The target is an OmpR/PhoB-type domain-containing protein from Paenibacillus.

Target sequence: MNEHKIYLRENCFIDFKKSIFMKKDLPCALTQNEIRLLELLTANSGQIVTYTALLAIFYDEIESRNLHVHMSRLRKKIEEVPRKPINLLSVRGIGYILVVQDPEIQRCAK

Starting antibody Fv, numbered sequentially along each chain: VH: DVQLVESGGGLVQPGGSLRLSCTVSGISISNYYMTWVRQAPGKGLEYIGYISTGGSTNYADSVKGRFTISKDTSKNTVYLQMNSLRAEDTAVYYCARNLTQLSQLDLWGQGTLVTVSS VL: DIQMTQSPSTLSASVGDRVTITCQSSQNADDGLIVSWYQQKPGKAPKLLIYWDYILQSGVPSRFSGSGSGTEFTLTISSLQPDDFATYYCAGVRYGSPATFGQGTKLEIK

Backbone model:
């Protein structure tokens, strides 16, 4: 019930309670907008989230033309190599998808 | 401990019908796109189609109008209804889990053979 | 529909060789084409190696890599091992379209 952590890959997880991304043993603070993005993306993990859905989170806080800039900044925090992402992927013309660690792999690792 | 098991294959005459089942254990099919792929003997893989989490379907042109994918989430089972079967439909039929909408078919069953012959 | 043309049809190589298999697509990566790669051994179901052009599936050895741009996509095995004897398939997909497999490349180890 109280699990606030979502693993994107081994030893790399979002902690929604603390508003951090843990990259192995290195915490990286997440802004409120980054948390809102990740909440929507993780709630739809493995599914494409459209530009329209993402922009609805950012109504008064970012301009729509800047979505890709904010996604690029988020990649710098969560990806090993931001220019070659493996978790936060752009589906051209459609939206973004967040690929998280398969729950079956996490269950087996316990 | 996730398994996909296809069943319902066998011999059927041209023009006939057959329903394949893919029974899944260890995960809920309601959370994933589920896919059918076939392979004629000695030939390559051919995509058939998928059923989405919400029940929408999509099909390859070679089977559109003849094949229907459905699911019963209470039985955790995906179906492939094949009608108006032809000799070229002879193949091993696989079901697969699509882990993401990026065509990431990461779990496959072992397949069931369908032979269309008089 | 997408057409994926794979080459070569058969490839003979020795343990330790660098091997490259190519798929040509009727559609462009700039138009949203995404390519995955599968390995299949005789009598077995296919196994996913690479998805989204270059992302290595969990549990796949790092000697496998993928790349591509435009209409050309490649699978590379950096140092061929005996376990790599198999047939390899690319698959191309665009969102909203059926996926298409290439016709396969049989890799024979000398």

All structures here are models, and every verdict on binding is a prediction drawn from them rather than a measurement.

## VH L99I and VL S58T

In the starting design, our first reference, VH L99 rests against target D102, while VL S58 has no steady contact. True or false: with VH L99I and VL S58T, the binder no longer binds as well?

True, predicted binding is far weaker. No reliable pose emerges. Both swaps add a branch near the backbone, which might disturb their loops, but neither is tested alone.

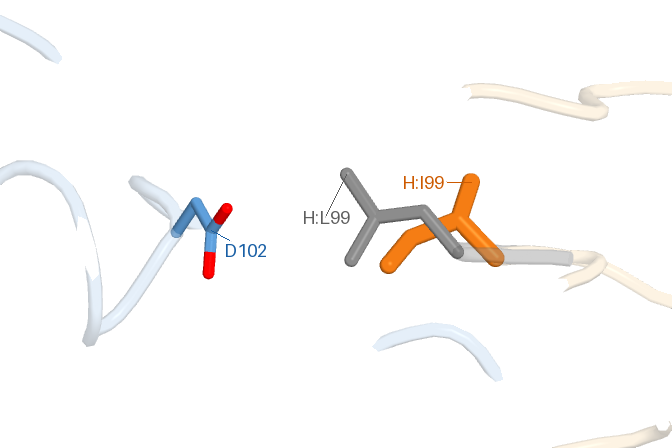
VH L99I near target D102, overlaid on the reference pose, with the old side chain gray, the new one orange and target residues blue. The close-ups each come from a single predicted structure, whose polar contacts are dashed; the text goes by what most predictions agree on, which may be fewer bonds.

## VH R97I

VH R97, in CDR-H3, forms a salt bridge with target D102. How does R97I affect recognition?

Predicted recognition suffers badly, and the mutant finds no convincing placement. Isoleucine cannot pair with a carboxylate, so the lost charge is the likely cause.

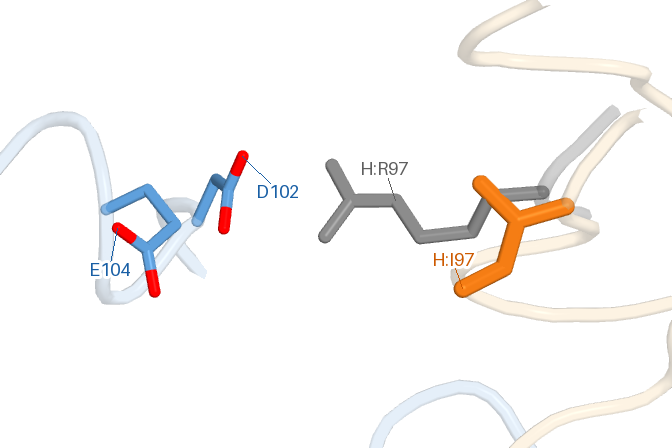
VH R97I overlaid on the reference pose, with target D102 and E104.

## VH R97T and VH L102S

VH R97T replaces the same arginine, and VH L102S replaces a leucine lying against target I97. Does this mutant lose affinity?

Yes, much of its predicted affinity is lost, and its pose is uncertain. Serine offers little hydrophobic surface, but losing the arginine could be explanation enough.

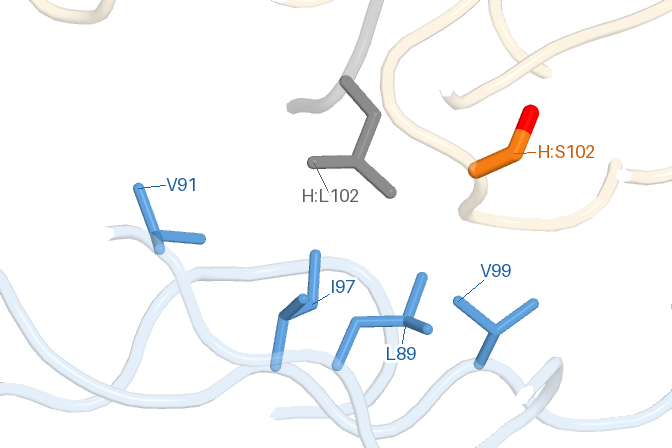
VH L102S overlaid on the reference pose, with target L89, V91, I97 and V99.

## VL Y54L

VL Y54, in CDR-L2, leans on target K84 and hydrogen-bonds to the backbone of target P85. Is it correct that Y54L outperforms the reference?

No, it is predicted to underperform severely, with no dependable pose. Leucine lacks both the flat ring and the hydroxyl, and either may matter.

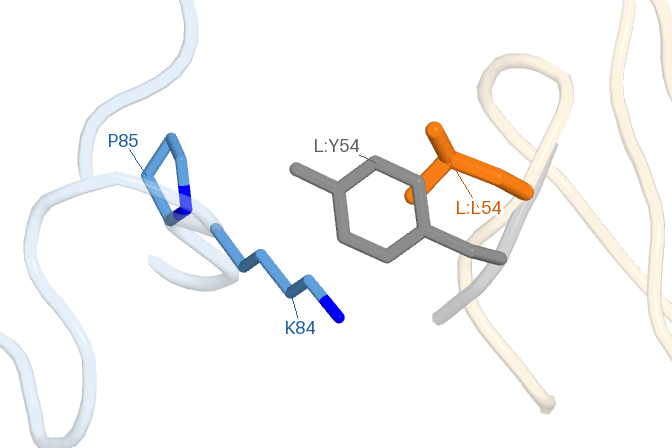
VL Y54L beside target K84 and P85.

## VH T53N and VL Y54W

VH T53 only grazes target Q47, while VL Y54 holds target K84 and P85. Do VH T53N and VL Y54W favour binding?

They strongly disfavour it in the model, which cannot settle on a pose. Tryptophan is aromatic but bulkier, and may be unable to reproduce tyrosine's hydrogen bond. T53N could also contribute.

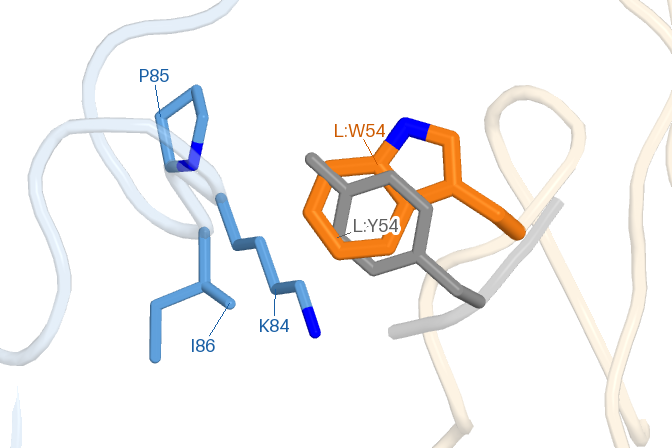
VL Y54W with target K84, P85 and I86.

## VL G32N and VL S58H

Neither VL G32, in CDR-L1, nor VL S58, in CDR-L2, touches the target consistently. True or false: with G32N and S58H, the binder falls behind the reference?

False, it is predicted to bind better, and this mutant becomes the reference. VL N32 brushes target R92, and VL H58 makes no steady contact. Elsewhere, VL D31 gains packing and a salt bridge with target R92, and VL W52 now reaches target S90. The benefit may therefore be indirect, and neither swap can claim it alone.

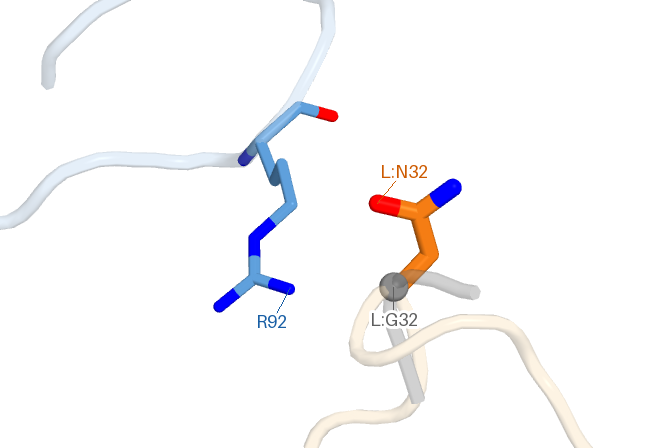
VL G32N near target R92.

## VH T100W and VL Y54Q

VH T100 sits against target G46, and VL Y54 still engages target K84 and P85. What do VH T100W and VL Y54Q do to recognition?

Predicted recognition suffers greatly. VH W100 covers target G46 and V99, but VL Q54 merely skims target P85. VL W52 trades target S90 for I97, which VH L102 lets go. Losing the tyrosine probably hurts, and the added bulk may also displace neighbours.

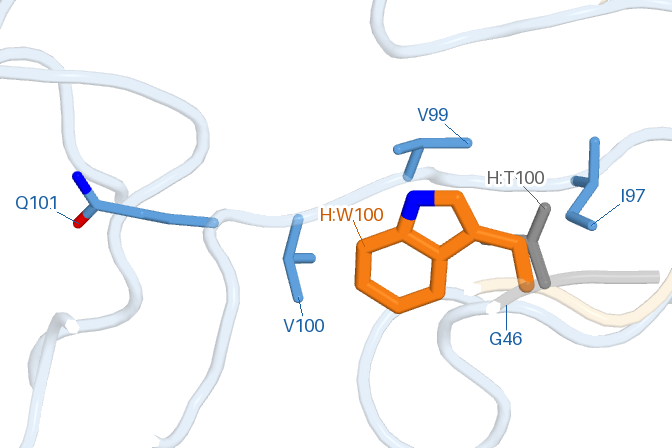
VH T100W among target G46, I97, V99, V100 and Q101.

## VL A29S

VL A29, in CDR-L1, has no lasting contact with the target. Does A29S cost affinity?

No, predicted affinity is about the same, and the reference stays. Serine makes no steady contact either, so its hydroxyl probably has little to offer here.

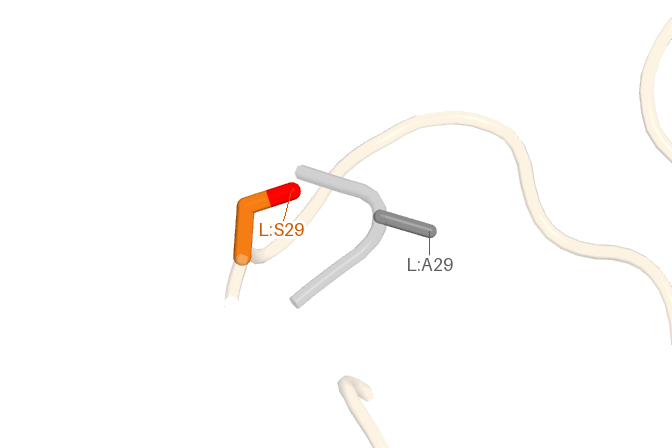
VL A29S, with the reference laid onto the mutant's pose and no target residue close enough to draw.

## VH Q101S

VH Q101, in CDR-H3, packs against target Q47 and I48 and hydrogen-bonds to the backbone of I48. Its own backbone bonds to that of target G46. Would it be right to say that Q101S beats the reference?

No, it falls far short in the prediction. Serine keeps the backbone bond and adds another to target G46, but loses target Q47 and I48. It seems too short to replace glutamine, even though both are polar.

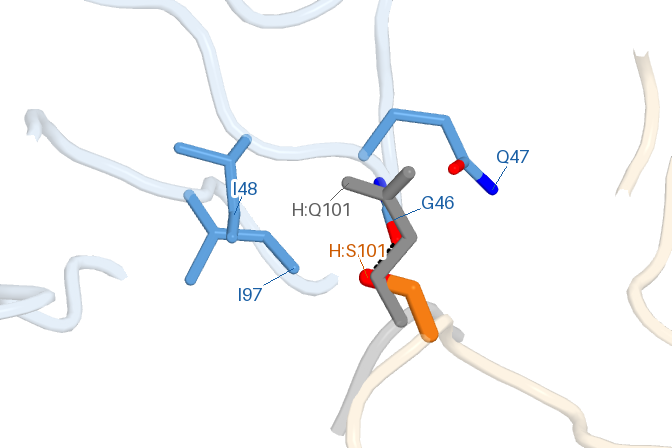
VH Q101S with target G46, Q47, I48 and I97.

## VH Y32W and VH R97N

VH Y32 lightly touches target D102 and P103, and VH R97 pairs with that same aspartate. Do Y32W and R97N help or hinder binding?

They greatly hinder predicted binding, leaving no trustworthy pose. Neutral asparagine cannot supply a salt bridge, which fits the earlier arginine swaps and leaves the effect of Y32W unknown.

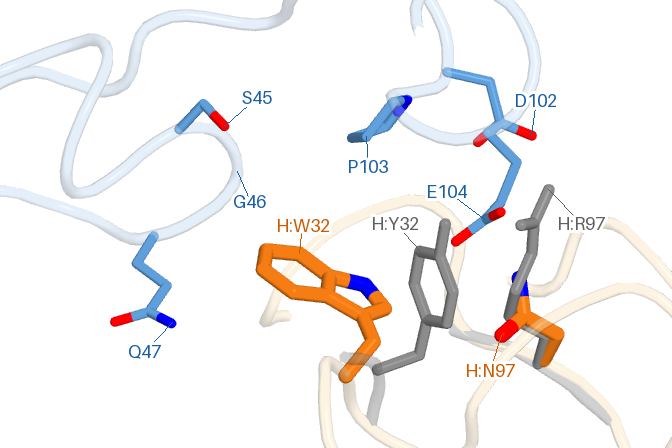
VH Y32W and R97N overlaid on the reference pose, with target S45, G46, Q47, D102, P103 and E104.

## VL W52I and VL Y95F

VL W52 lies across the target strand at L89, S90 and V91, while VL Y95, in CDR-L3, meets target I48 and I94. True or false: W52I with Y95F binds less well than the reference?

True, it is expected to bind far less well, and its placement is unresolved. Isoleucine may cover the strand poorly, though the hydroxyl lost at VL 95 could matter too.

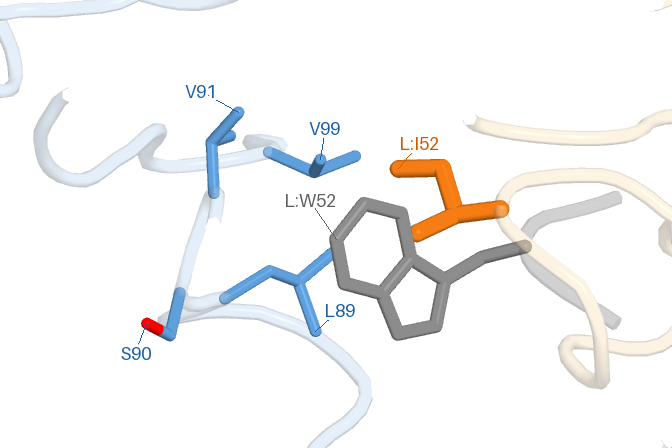
VL W52I with target L89, S90, V91 and V99.

## VH N31S and VL V93F

Neither VH N31, in CDR-H1, nor VL V93, in CDR-L3, holds a steady contact. How does recognition respond to VH N31S and VL V93F?

Predicted recognition improves, and both swaps enter the reference. Neither new residue engages the target steadily, and VL D31 stops packing against target R92. The contacts do not explain this gain.

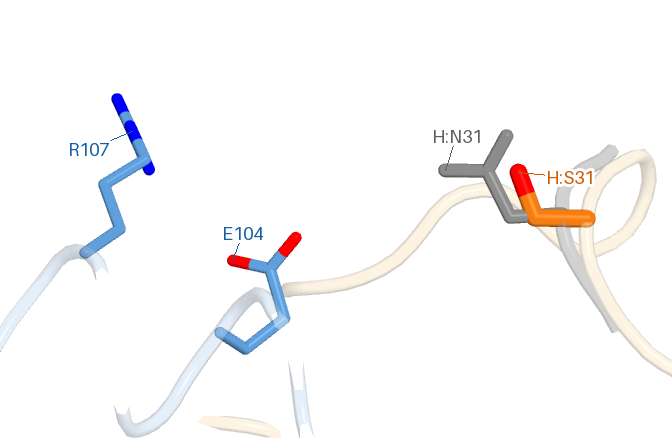
VH N31S with target E104 and R107.

## VH L99Y and VL Y54A

VH L99 now only just reaches target D102, while VL Y54 retains its hold on target K84 and P85. Does a mutant with VH L99Y and VL Y54A lose affinity?

Yes, predicted affinity drops, though less steeply than with the other VL Y54 swaps. VH Y99 packs against target D102 and hydrogen-bonds to the backbone of target V100, Q101 and D102. VL A54 has no steady contact. The new bonds may partly offset that loss.

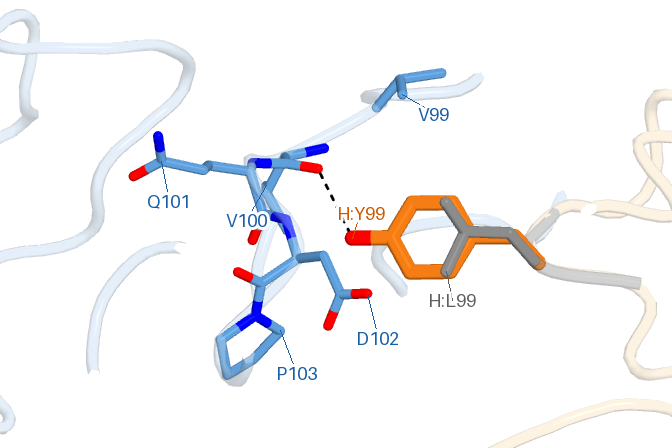
VH L99Y beside target V99, V100, Q101, D102 and P103.

## VH R97Y and VL W52M

VH R97 bridges to target D102, and VL W52 covers target L89 to V91. Is it correct that VH R97Y with VL W52M outperforms the reference?

No, it is computed to do far worse and yields no credible pose. The missing positive charge could account for this, so flexible methionine cannot be judged separately.

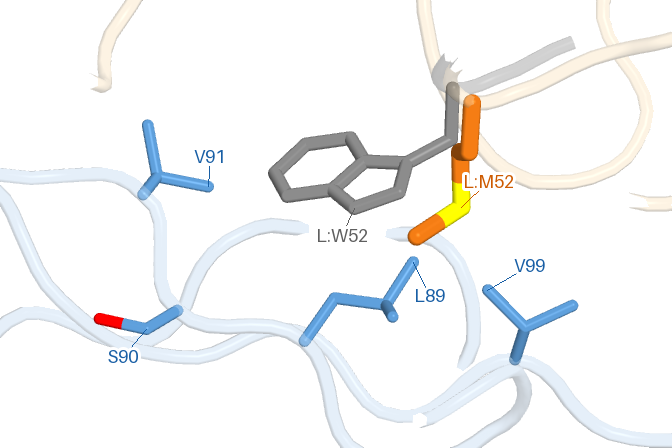
VL W52M overlaid on the reference pose, with target L89, S90, V91 and V99.

## VL W52Y

Does exchanging VL W52, which packs along target L89, S90 and V91, for tyrosine favour or disfavour binding?

It favours predicted binding, and W52Y joins the reference. Tyrosine keeps the packing on target L89 and hydrogen-bonds to the backbone of target S90. A ring with a well-placed polar tip apparently suits this strand better than broader coverage does.

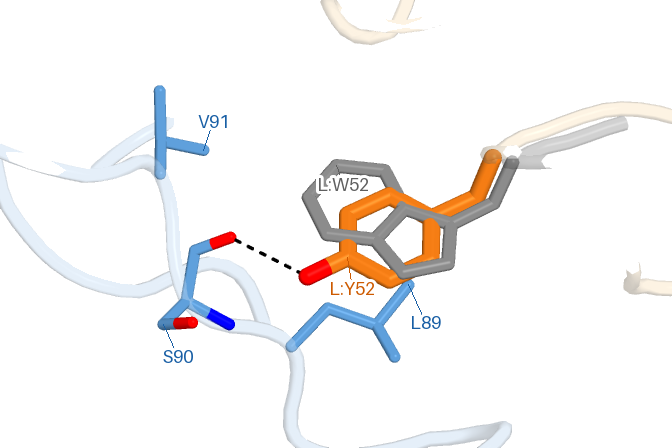
VL W52Y against target L89, S90 and V91.

## VH G26A and VL N32E

VH G26 makes glancing contact with target E104, as VL N32 does with target R92. True or false: VH G26A with VL N32E leaves the binder weaker?

True, it is predicted to be much weaker, without a well-defined pose. Glutamate might seem a natural partner for arginine, but it joins a loop already carrying VL D30 and D31. Alanine could also strain a turn that needs glycine. Either explanation is tentative.

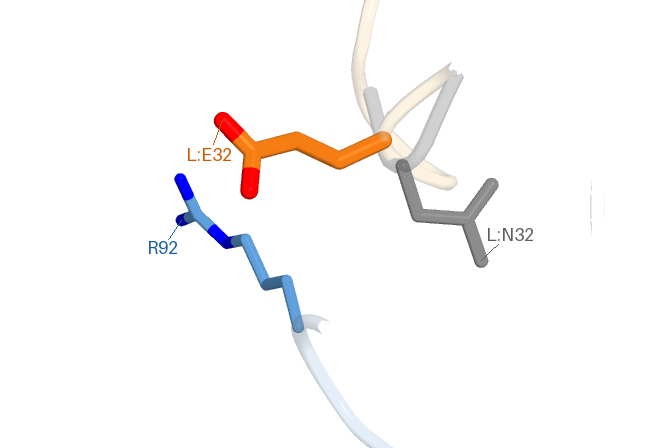
VL N32E overlaid on the reference pose, near target R92.

## What this target wants

The best design carries VH N31S and VL G32N, W52Y, S58H and V93F. It is predicted to bind far better than the start, with a confidently modelled interface.

Its sequence: VH: DVQLVESGGGLVQPGGSLRLSCTVSGISISSYYMTWVRQAPGKGLEYIGYISTGGSTNYADSVKGRFTISKDTSKNTVYLQMNSLRAEDTAVYYCARNLTQLSQLDLWGQGTLVTVSS VL: DIQMTQSPSTLSASVGDRVTITCQSSQNADDNLIVSWYQQKPGKAPKLLIYYDYILQHGVPSRFSGSGSGTEFTLTISSLQPDDFATYYCAGFRYGSPATFGQGTKLEIK

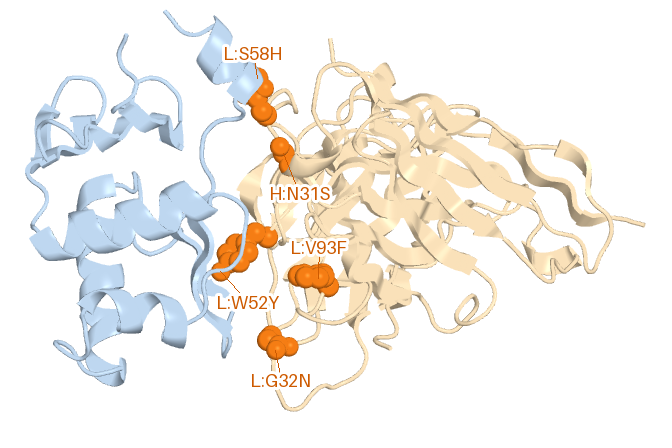
The final complex, with the target pale blue, the binder pale orange and side chains that differ from the start as orange spheres.

The predictions favour an interface carried by CDR-H3 and CDR-L2. Single swaps support a positive arginine at VH 97 facing target D102, and a long, polar glutamine at VH 101 reaching target Q47 and I48. They also support tyrosines at VL 52 and 54, which combine packing with hydrogen bonds to the target backbone at S90 and P85.

Largely hydrophobic packing completes the model: VH T100 on target G46 and V99, VH L102 on target I97, VL I55 on target I86 and L89, and VL Y95 on target I48 and I94. VL H58 now meets target I105. None of these positions is tested alone, and the like-charge approach of VH D106 to target D102 is not tested at all.

The predictions argue against removing the charge at VH 97, shortening VH Q101 or replacing VL Y54. Non-aromatic residues at VL 52 and another acid at VL 32 also look risky, though that evidence comes only from paired swaps.